The target is a BadF/BadG/BcrA/BcrD ATPase family protein from Bacillaceae.

Target sequence: MIAHAALLKGEDGILTISGTGSISVGINKDLQCACGGWGHILGDEGSGYWIALQAFIQMCREDDYGLPVSPLSKEILEKLHYYNIPEIKKFVYSASKGEIASFVPIVVDQASKGNELAQIILIKAGEHLAQTTLSVYKKCHFHDNIKVAAKGSILTNIPLVRDTFVKTIKKYKPDTTFILKDTSSTLGCYYLALKSMNKES

Starting nanobody, numbered sequentially: EVQLLESGGGLVQPGGSLRLSCAASGRSISESYMAWFRQAPGKERELVSEIYYGGFKKYADSVKGRFTISRDNSKNTLYLQMNSLKPEDTAVYYCNALLLEGGIFGSYWGQGTLVTVSS

The two are predicted to dock like this:
């Protein structure tokens, strides 16, 4: 099976995906590698689920410290139709991964309005995705002039995540070419590679 | 063609101030990640300060409270205000921008401007 270079138009490289969950997959000739893809309990650092979860965790800290309800917490409470932070517990422990990840737009909106914690959450997400990608660089024995394709709404639609992802990788691998264009053939080759490595979520 | 041109370096005594400019041409920098780096002789280039999409700013610990990064979108220019300068701040200062075009990132660097802090 070719874990096919349609990921990268017939070339070796890395595909990093961040949507509800996250994973990085590398193809270096005959070698196929994956890092991440452990799911929301064991991993998914930098995914939509992870981002939203950090916002919920911050709400808990606000309540623990007796702080005023922040604009970020207020927007989350309004979406949930809740009045008090402690009420989020019943939602978070019963919600699906996708339902939790649906709160990412609130974090993004707050970051665009200058909320520093929201900005830090998104930057840390980009750093985590970059670290997972750099782990694939090592595991797949990449050397020079590697293409990294980025997929999924978290990486392609959130500038703080996207820019942090790129700058963090370039710090260690400055010759990397980054591709953020969406191609459906790339996604198909990625799924075939995941199935061959038994890491499909 | 994107170009970044630094200016404002020079010789200054300890405790003095300088303002570096990075004029961009070819593309708007208004929503781009931009950064200042510096490289002292014989040392690796290090990150000094950065400004993200949406205006979030970060500083290296060694310059916090002394340096201020800012951006003037009407002049398409990035600035670094450097106050309370120390001999350790002596370096060539470089401007960096990450610009996205057509789904591909370009990483752009200026030629650098020398800052010398000495008596």
């Amino acid at each position: 099976m070719i874990a096919h270079a349609a990921l990268l138009k017939g070339e070796d490289g890395i595909l990093t995906i961040s949507g509800t969950g996250s994973i990085s997959v590398g193809i270096n000739k005959d070698l196929q590698c994956a890092c991440g893809g452990w799911g929301h309990i064991l991993g998914d650092e930098g995914s939509g689920y992870w981002i939203a979860l950090q916002a919920f965790i911050q709400m808990c800290r606000e309540d623990d410290y007796g702080l005023p309800v922040s604009p970020l917490s207020k927007e989350i409470l309004e979406k949930l139709h809740y009045y008090n932070i402690p009420e989020i517990k019943k939602f978070v422990y019963s919600a699906s991964k996708g339902e939790i990840a649906s709160f990412v737009p609130i974090v993004v909106d707050q970051a665009s309005k200058g909320n520093e914690l929201a900005q830090i959450i998104l930057i840390k997400a980009g750093e985590h995705l970059a670290q997972t990608t750099l782990s694939v660089y090592k595991k797949c024995h990449f050397h020079d002039n590697i293409k990294v394709a980025a997929k999924g709404s978290i990486l392609t639609n959130i500038p703080l995540v996207r820019d942090t992802f790129v700058k963090t990788i370039k710090k260690y691998k400055p010759d990397t070419t980054f591709i953020l264009k969406d191609t459906s053939s790339t996604l198909g080759c990625y799924y075939l590679a995941l199935k061959s490595m038994n890491k499909e979520s | 063609e994107v170009q970044l041109l630094e200016s404002g370096g020079g010789l200054v005594q300890p405790g003095g101030s300088l303002r570096l400019s990075c004029a961009a041409s070819g593309r708007s920098i208004s929503e781009s990640y931009m950064a200042w780096f510096r490289q002292a002789p014989g040392k690796e280039r290090e990150l000094v300060s950065e400004i993200y999409y949406g205006g979030f700013k970060k500083y290296a610990d060694s310059v916090k409270g002394r340096f201020t990064i800012s951006r003037d979108n009407s002049k398409n220019t990035l600035y670094l205000q450097m106050n309370s300068l120390k001999p350790e701040d002596t370096a060539v200062y470089y401007c960096n921008a990450l610009l996205l075009e057509g789904g591909i990132f370009g990483s752009y660097w200026g030629q650098g401007t020398l800052v010398t802090v000495s008596s």

All structures and binding effects here are computed, not measured.

## Variant 1

Problem: After changing tyrosine 33 to serine and leucine 100 to isoleucine, does the nanobody bind more or less avidly?

Solution: Far less avidly, predictions suggest. Serine probably cannot replace the Tyr33 ring lying against target Asp163 and Lys167, though reshaping binder Leu100 beside target Arg162 may also hurt.

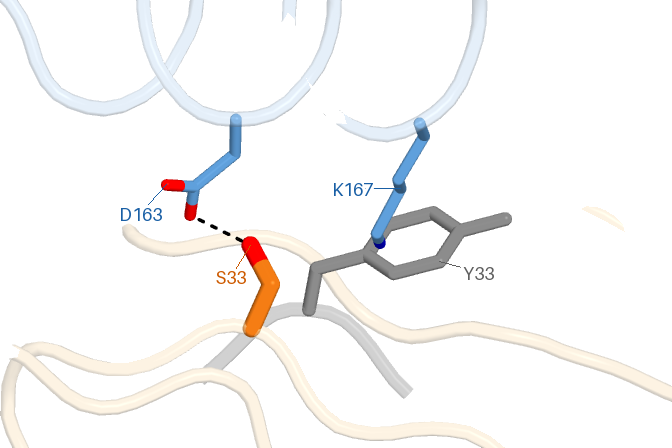
Tyrosine 33 to serine beside target Asp163 and Lys167, with the old side chain gray, the new orange and target residues blue. Each close-up shows one of several predicted models, with close polar atoms joined by dashes; a bond that most other predictions lack is treated as absent in the text.

## Variant 2

Problem: True or false: changing tyrosine 33 to glutamine, glutamate 50 to glutamine and leucine 100 to asparagine would cost binding.

Solution: True; predicted binding plummets. Neutralizing binder Glu50 removes its salt bridge to target Lys167, while two packing side chains turn polar. No reliable structure emerges to separate these effects.

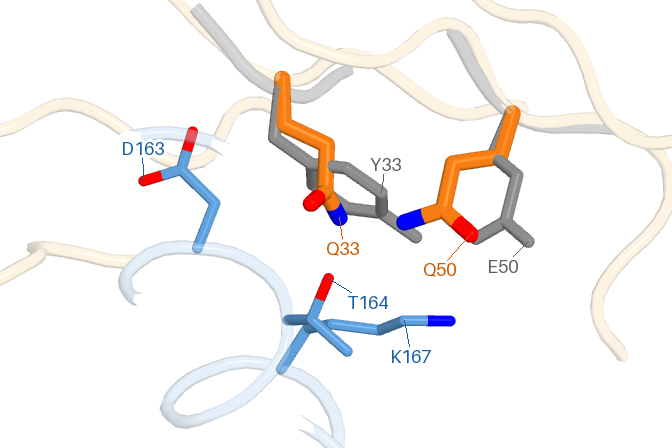
Tyrosine 33 and glutamate 50 to glutamine, overlaid on the incumbent near target Asp163 and Lys167.

## Variant 3

Problem: Would tyrosine 52 to arginine, glycine 102 to alanine and phenylalanine 105 to leucine make a stronger or weaker candidate?

Solution: Much weaker, as modelled. Binder Tyr52 touches target Ile123, Leu160 and Lys167, a partly greasy, partly positive patch that probably suits arginine poorly.

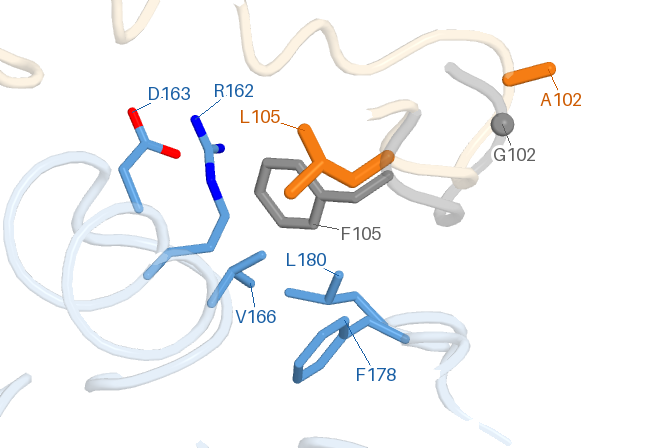
Phenylalanine 105 to leucine and glycine 102 to alanine, overlaid near target Val166 and Phe178.

## Variant 4

Problem: Tyrosine 52 to phenylalanine, tyrosine 53 to arginine and leucine 98 to tyrosine: keep or toss?

Solution: Toss; computed binding worsens sharply. Binder Tyr53 rests on target Pro159, and binder Leu98 on target Val166 and Lys167. A charge or a bulkier ring may disrupt those fits.

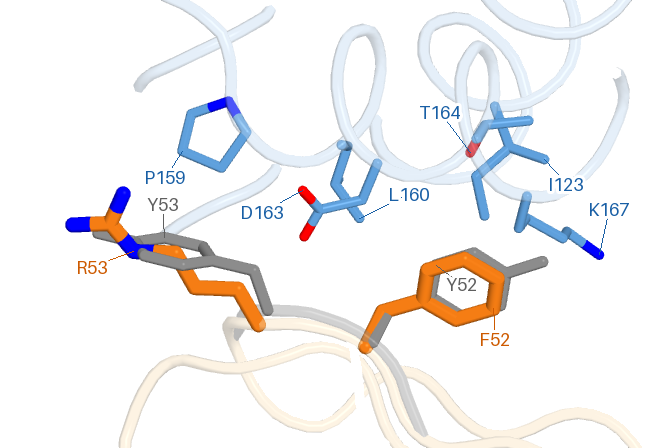
Tyrosine 52 to phenylalanine and tyrosine 53 to arginine, overlaid near target Ile123 and Pro159.

## Variant 5

Problem: Is binding impaired by tyrosine 52 to glutamate, isoleucine 104 to valine and serine 107 to leucine?

Solution: Yes, severely, in the prediction. Burying glutamate against the target's hydrophobic Ile123 and Leu160 is one plausible cause.

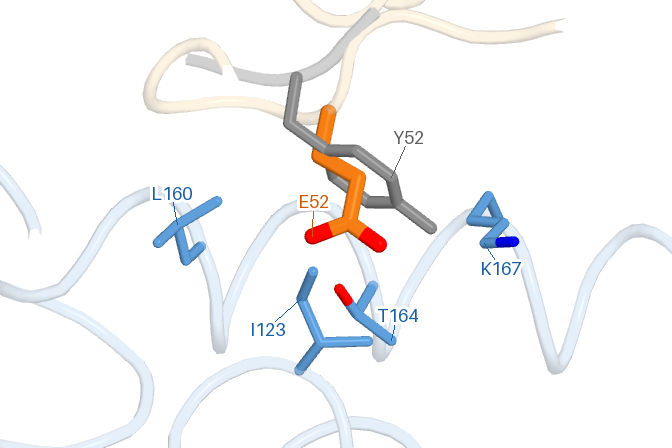
Tyrosine 52 to glutamate, overlaid near target Ile123 and Leu160.

## Variant 6

Problem: After glutamate 50 to tyrosine, phenylalanine 56 to asparagine and glycine 103 to phenylalanine, is binding more or less avid?

Solution: Far less avid, as computed. The binder gives up its charge partner for target Lys167 and its ring on target Ile120. Added bulk may also disturb its Gly103 backbone hydrogen bond to target Leu180.

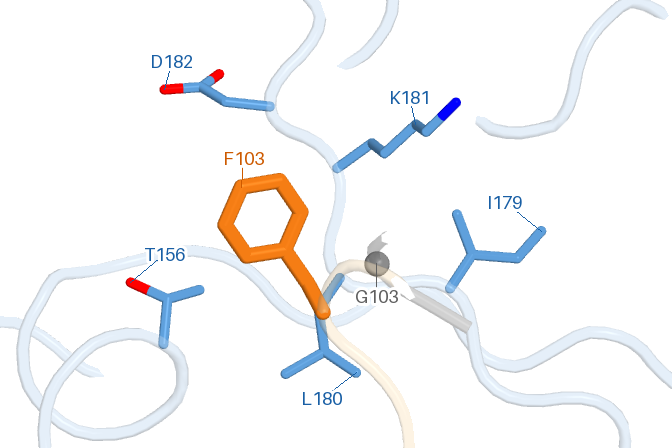
Glycine 103 to phenylalanine, overlaid near target Leu180 and Lys181.

## Variant 7

Problem: True or false: phenylalanine 56 to threonine, leucine 98 to glutamine and glycine 102 to tryptophan would cost binding.

Solution: True; the expected loss is large. Binder Phe56 spans Glu116, Gln119, Ile120 and Ile123 on a target helix, probably more surface than threonine can cover.

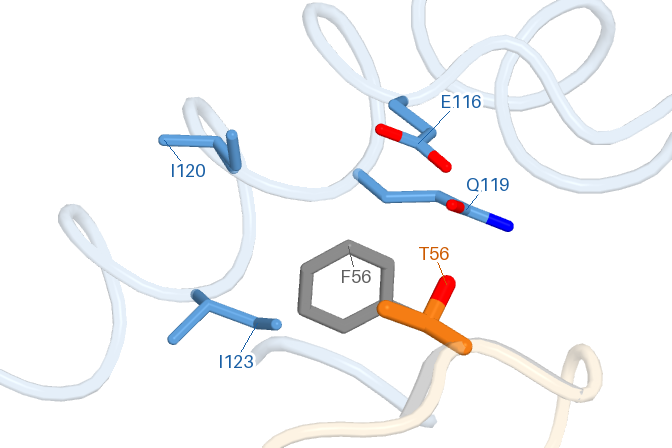
Phenylalanine 56 to threonine, overlaid near target Gln119 and Ile120.

## Variant 8

Problem: Would tyrosine 52 to glutamine, tyrosine 53 to arginine and leucine 98 to methionine make a stronger or weaker candidate?

Solution: Far weaker, by prediction. Flexible polar chains replace two rings, likely sacrificing hydrophobic packing against target Ile123, Pro159 and Leu160.

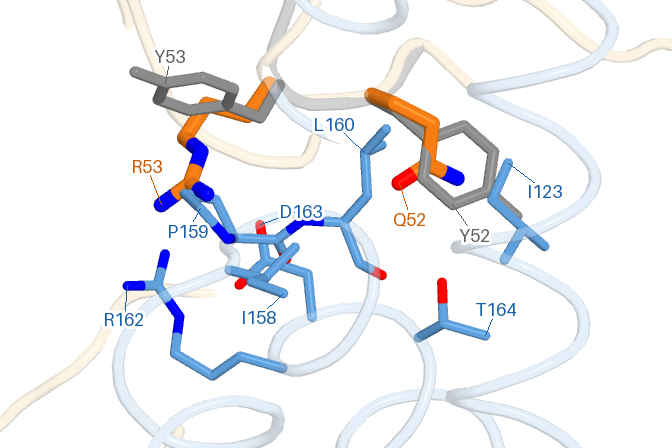
Tyrosine 52 to glutamine and tyrosine 53 to arginine, overlaid near target Pro159 and Leu160.

## Variant 9

Problem: Tyrosine 33 to arginine, tyrosine 52 to phenylalanine and glycine 54 to asparagine: keep or toss?

Solution: Toss; modelled binding falls steeply. Target Lys167 may repel the new arginine, though no dependable structure confirms this. The starting design remains the incumbent.

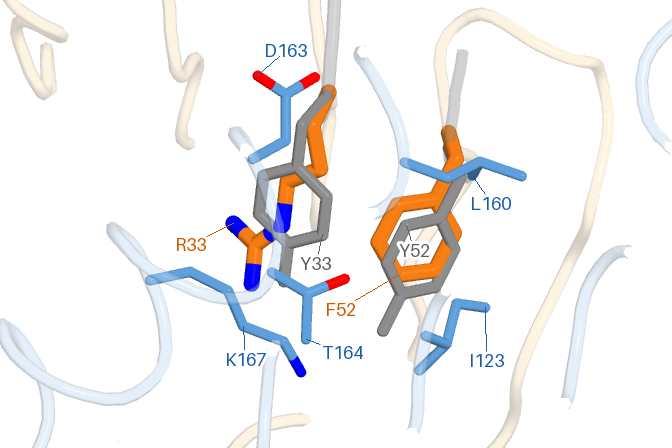
Tyrosine 52 to phenylalanine and tyrosine 33 to arginine, overlaid near target Asp163 and Lys167.

## Variant 10

Problem: Is binding impaired by tyrosine 33 to tryptophan and serine 107 to glutamate?

Solution: Not at all; predicted binding is enhanced. Binder Trp33 keeps an aromatic face against target Asp163 and Lys167. Binder Glu107 forms a salt bridge with target Lys170, which serine merely touched, and binder Leu98 now reaches that lysine too. Either change could explain the gain, and both carry forward.

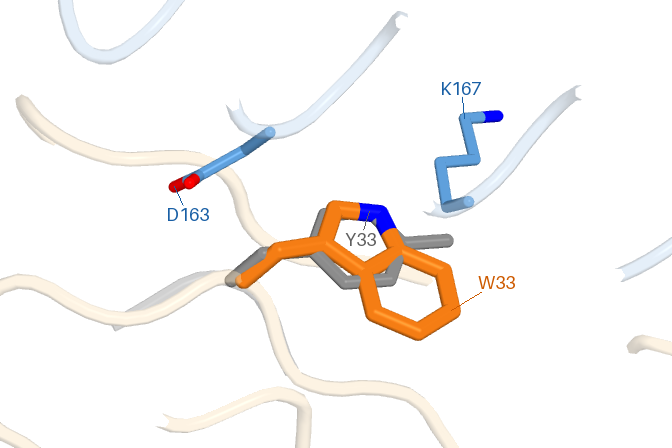
Tyrosine 33 to tryptophan beside target Asp163 and Lys167.

## Variant 11

Problem: After serine 32 to valine, tryptophan 33 to tyrosine and lysine 58 to tyrosine, is binding more or less avid?

Solution: Much less avid, predictions say. The contacts offer little explanation: binder Ser32 and Lys58 only graze the target, and tyrosine previously fitted position 33.

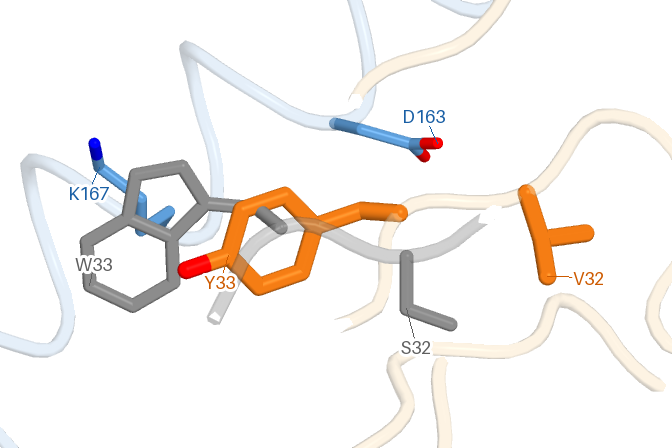
Tryptophan 33 to tyrosine and serine 32 to valine beside target Asp163 and Lys167.

## Variant 12

Problem: True or false: tyrosine 53 to glutamate, glycine 54 to arginine and glutamate 107 to lysine would cost binding.

Solution: True, and heavily, as modelled. Reversing the charge at binder position 107 probably turns attraction to target Lys170 into repulsion. The other new charges may sit poorly near target Pro159 and Leu160.

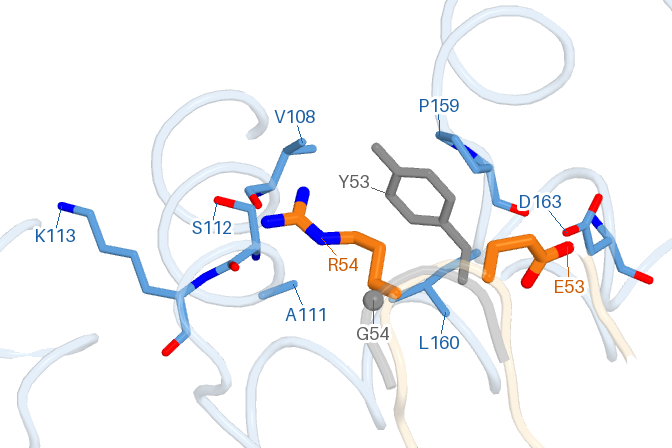
Tyrosine 53 to glutamate and glycine 54 to arginine, overlaid near target Pro159 and Leu160.

## Variant 13

Problem: Would phenylalanine 56 to tyrosine, lysine 58 to arginine and phenylalanine 105 to valine make a stronger or weaker candidate?

Solution: Stronger, by prediction. Binder Arg58 forms a salt bridge with target Glu127, which lysine hardly reached, despite lying near the target's positive Lys167. Binder Tyr56 keeps the same helix contacts. The smaller Val105 loses target Leu180 but hydrogen bonds, backbone to backbone, with target Phe178, perhaps reflecting valine's preference for strands. All three changes enter the incumbent, their contributions unseparated.

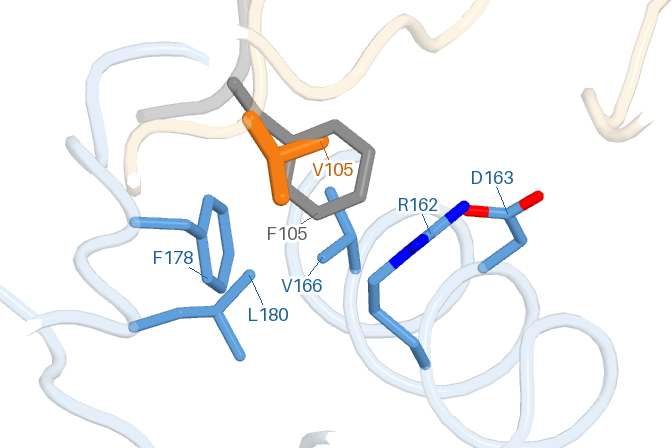
Phenylalanine 105 to valine beside target Val166, Phe178 and Leu180.

## Variant 14

Problem: Tyrosine 52 to leucine, tyrosine 56 to phenylalanine and arginine 58 to lysine: keep or toss?

Solution: Toss; computed binding is far worse. Binder Leu52 gains target Leu160 but loses Lys167, and binder Phe56 loses target Glu116. Binder Lys58 drops the bridge to target Glu127 while staying near Lys167, plausibly leaving repulsion uncompensated.

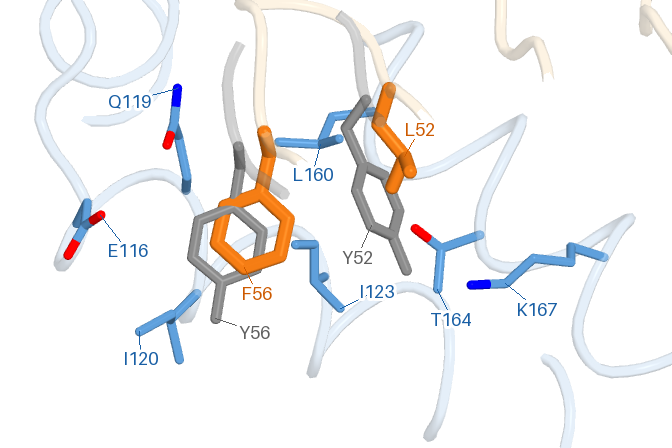
Tyrosine 56 to phenylalanine and tyrosine 52 to leucine beside target Glu116, Ile123 and Lys167.

## Variant 15

Problem: Is binding impaired by tyrosine 52 to phenylalanine, tyrosine 53 to proline and glycine 54 to phenylalanine?

Solution: No, it is predicted to improve. Binder Phe52 trades a hydrogen bond to target Lys167 for packing on Leu160 and Thr164. Binder Pro53 keeps target Pro159 and adds Leu160 and Asp163. Binder Phe54 covers target Val108, Ala111, Ser112 and Leu160, while retaining its backbone hydrogen bond to Gln119.

Together they probably bury more hydrophobic surface, and all carry forward. Phe52 also appears in variants 4 and 9, so its companions seem to matter.

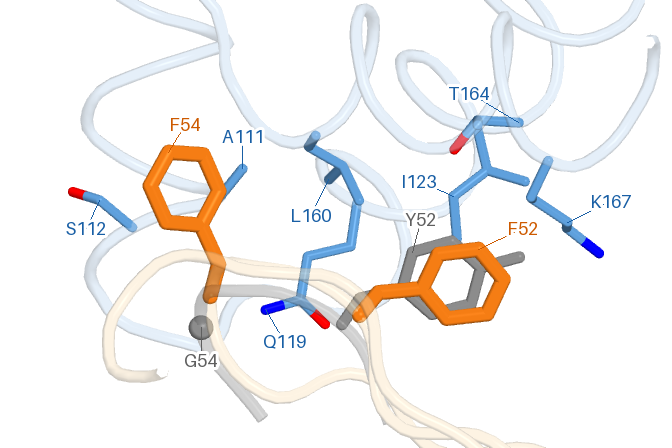
Glycine 54 and tyrosine 52 to phenylalanine beside target Ala111, Ile123 and Leu160.

## Variant 16

Problem: After phenylalanine 52 to tyrosine, tyrosine 56 to leucine and leucine 98 to isoleucine, is binding more or less avid?

Solution: Far less avid, as modelled. Binder Leu56 loses target Ile120 and Ile123, and the binder's Arg58 salt bridge disappears, while its Ile98 keeps the same partners. Restoring the hydrogen bond to target Lys167 apparently cannot compensate.

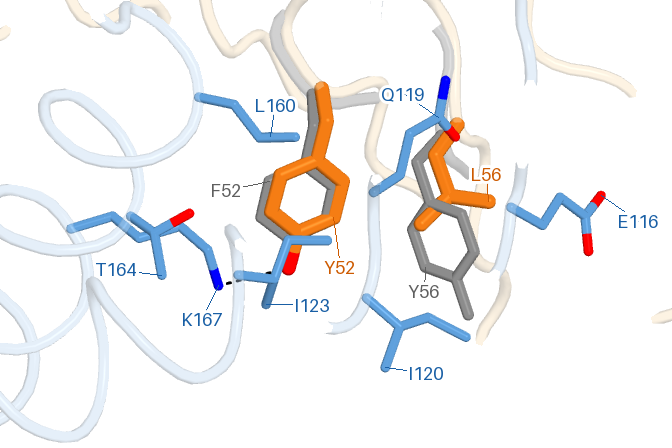
Phenylalanine 52 to tyrosine and tyrosine 56 to leucine beside target Ile120, Ile123 and Lys167.

## What the target wants

Variant 15 is the best design, with far better predicted binding than the start.

Final sequence: EVQLLESGGGLVQPGGSLRLSCAASGRSISESWMAWFRQAPGKERELVSEIFPFGYKRYADSVKGRFTISRDNSKNTLYLQMNSLKPEDTAVYYCNALLLEGGIVGEYWGQGTLVTVSS

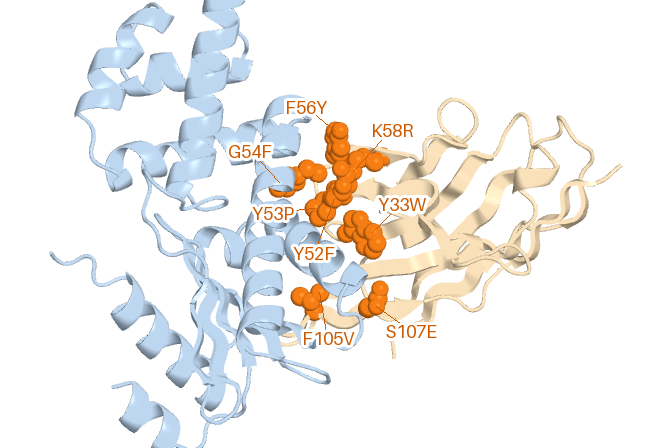
The final complex, with the target pale blue, the binder pale orange and changed side chains as orange spheres.

The predictions favor aromatic rings at binder positions 33, 52, 54 and 56, with proline at 53, covering the target surface around Ile123, Leu160 and Asp163. They favor complementary charges too: binder Glu50, Arg58 and Glu107 opposite target Lys167, Glu127 and Lys170, respectively. In the binder's CDR3 loop, Leu98, Leu100 and Val105 supply aliphatic packing, while the Gly103 and Val105 backbones hydrogen bond to target Leu180 and Phe178.

They disfavor variants that remove the rings at 33, 52 or 56, put a charge at 53, or break the salt bridges. Because every variant combines changes, each single-position preference remains an inference.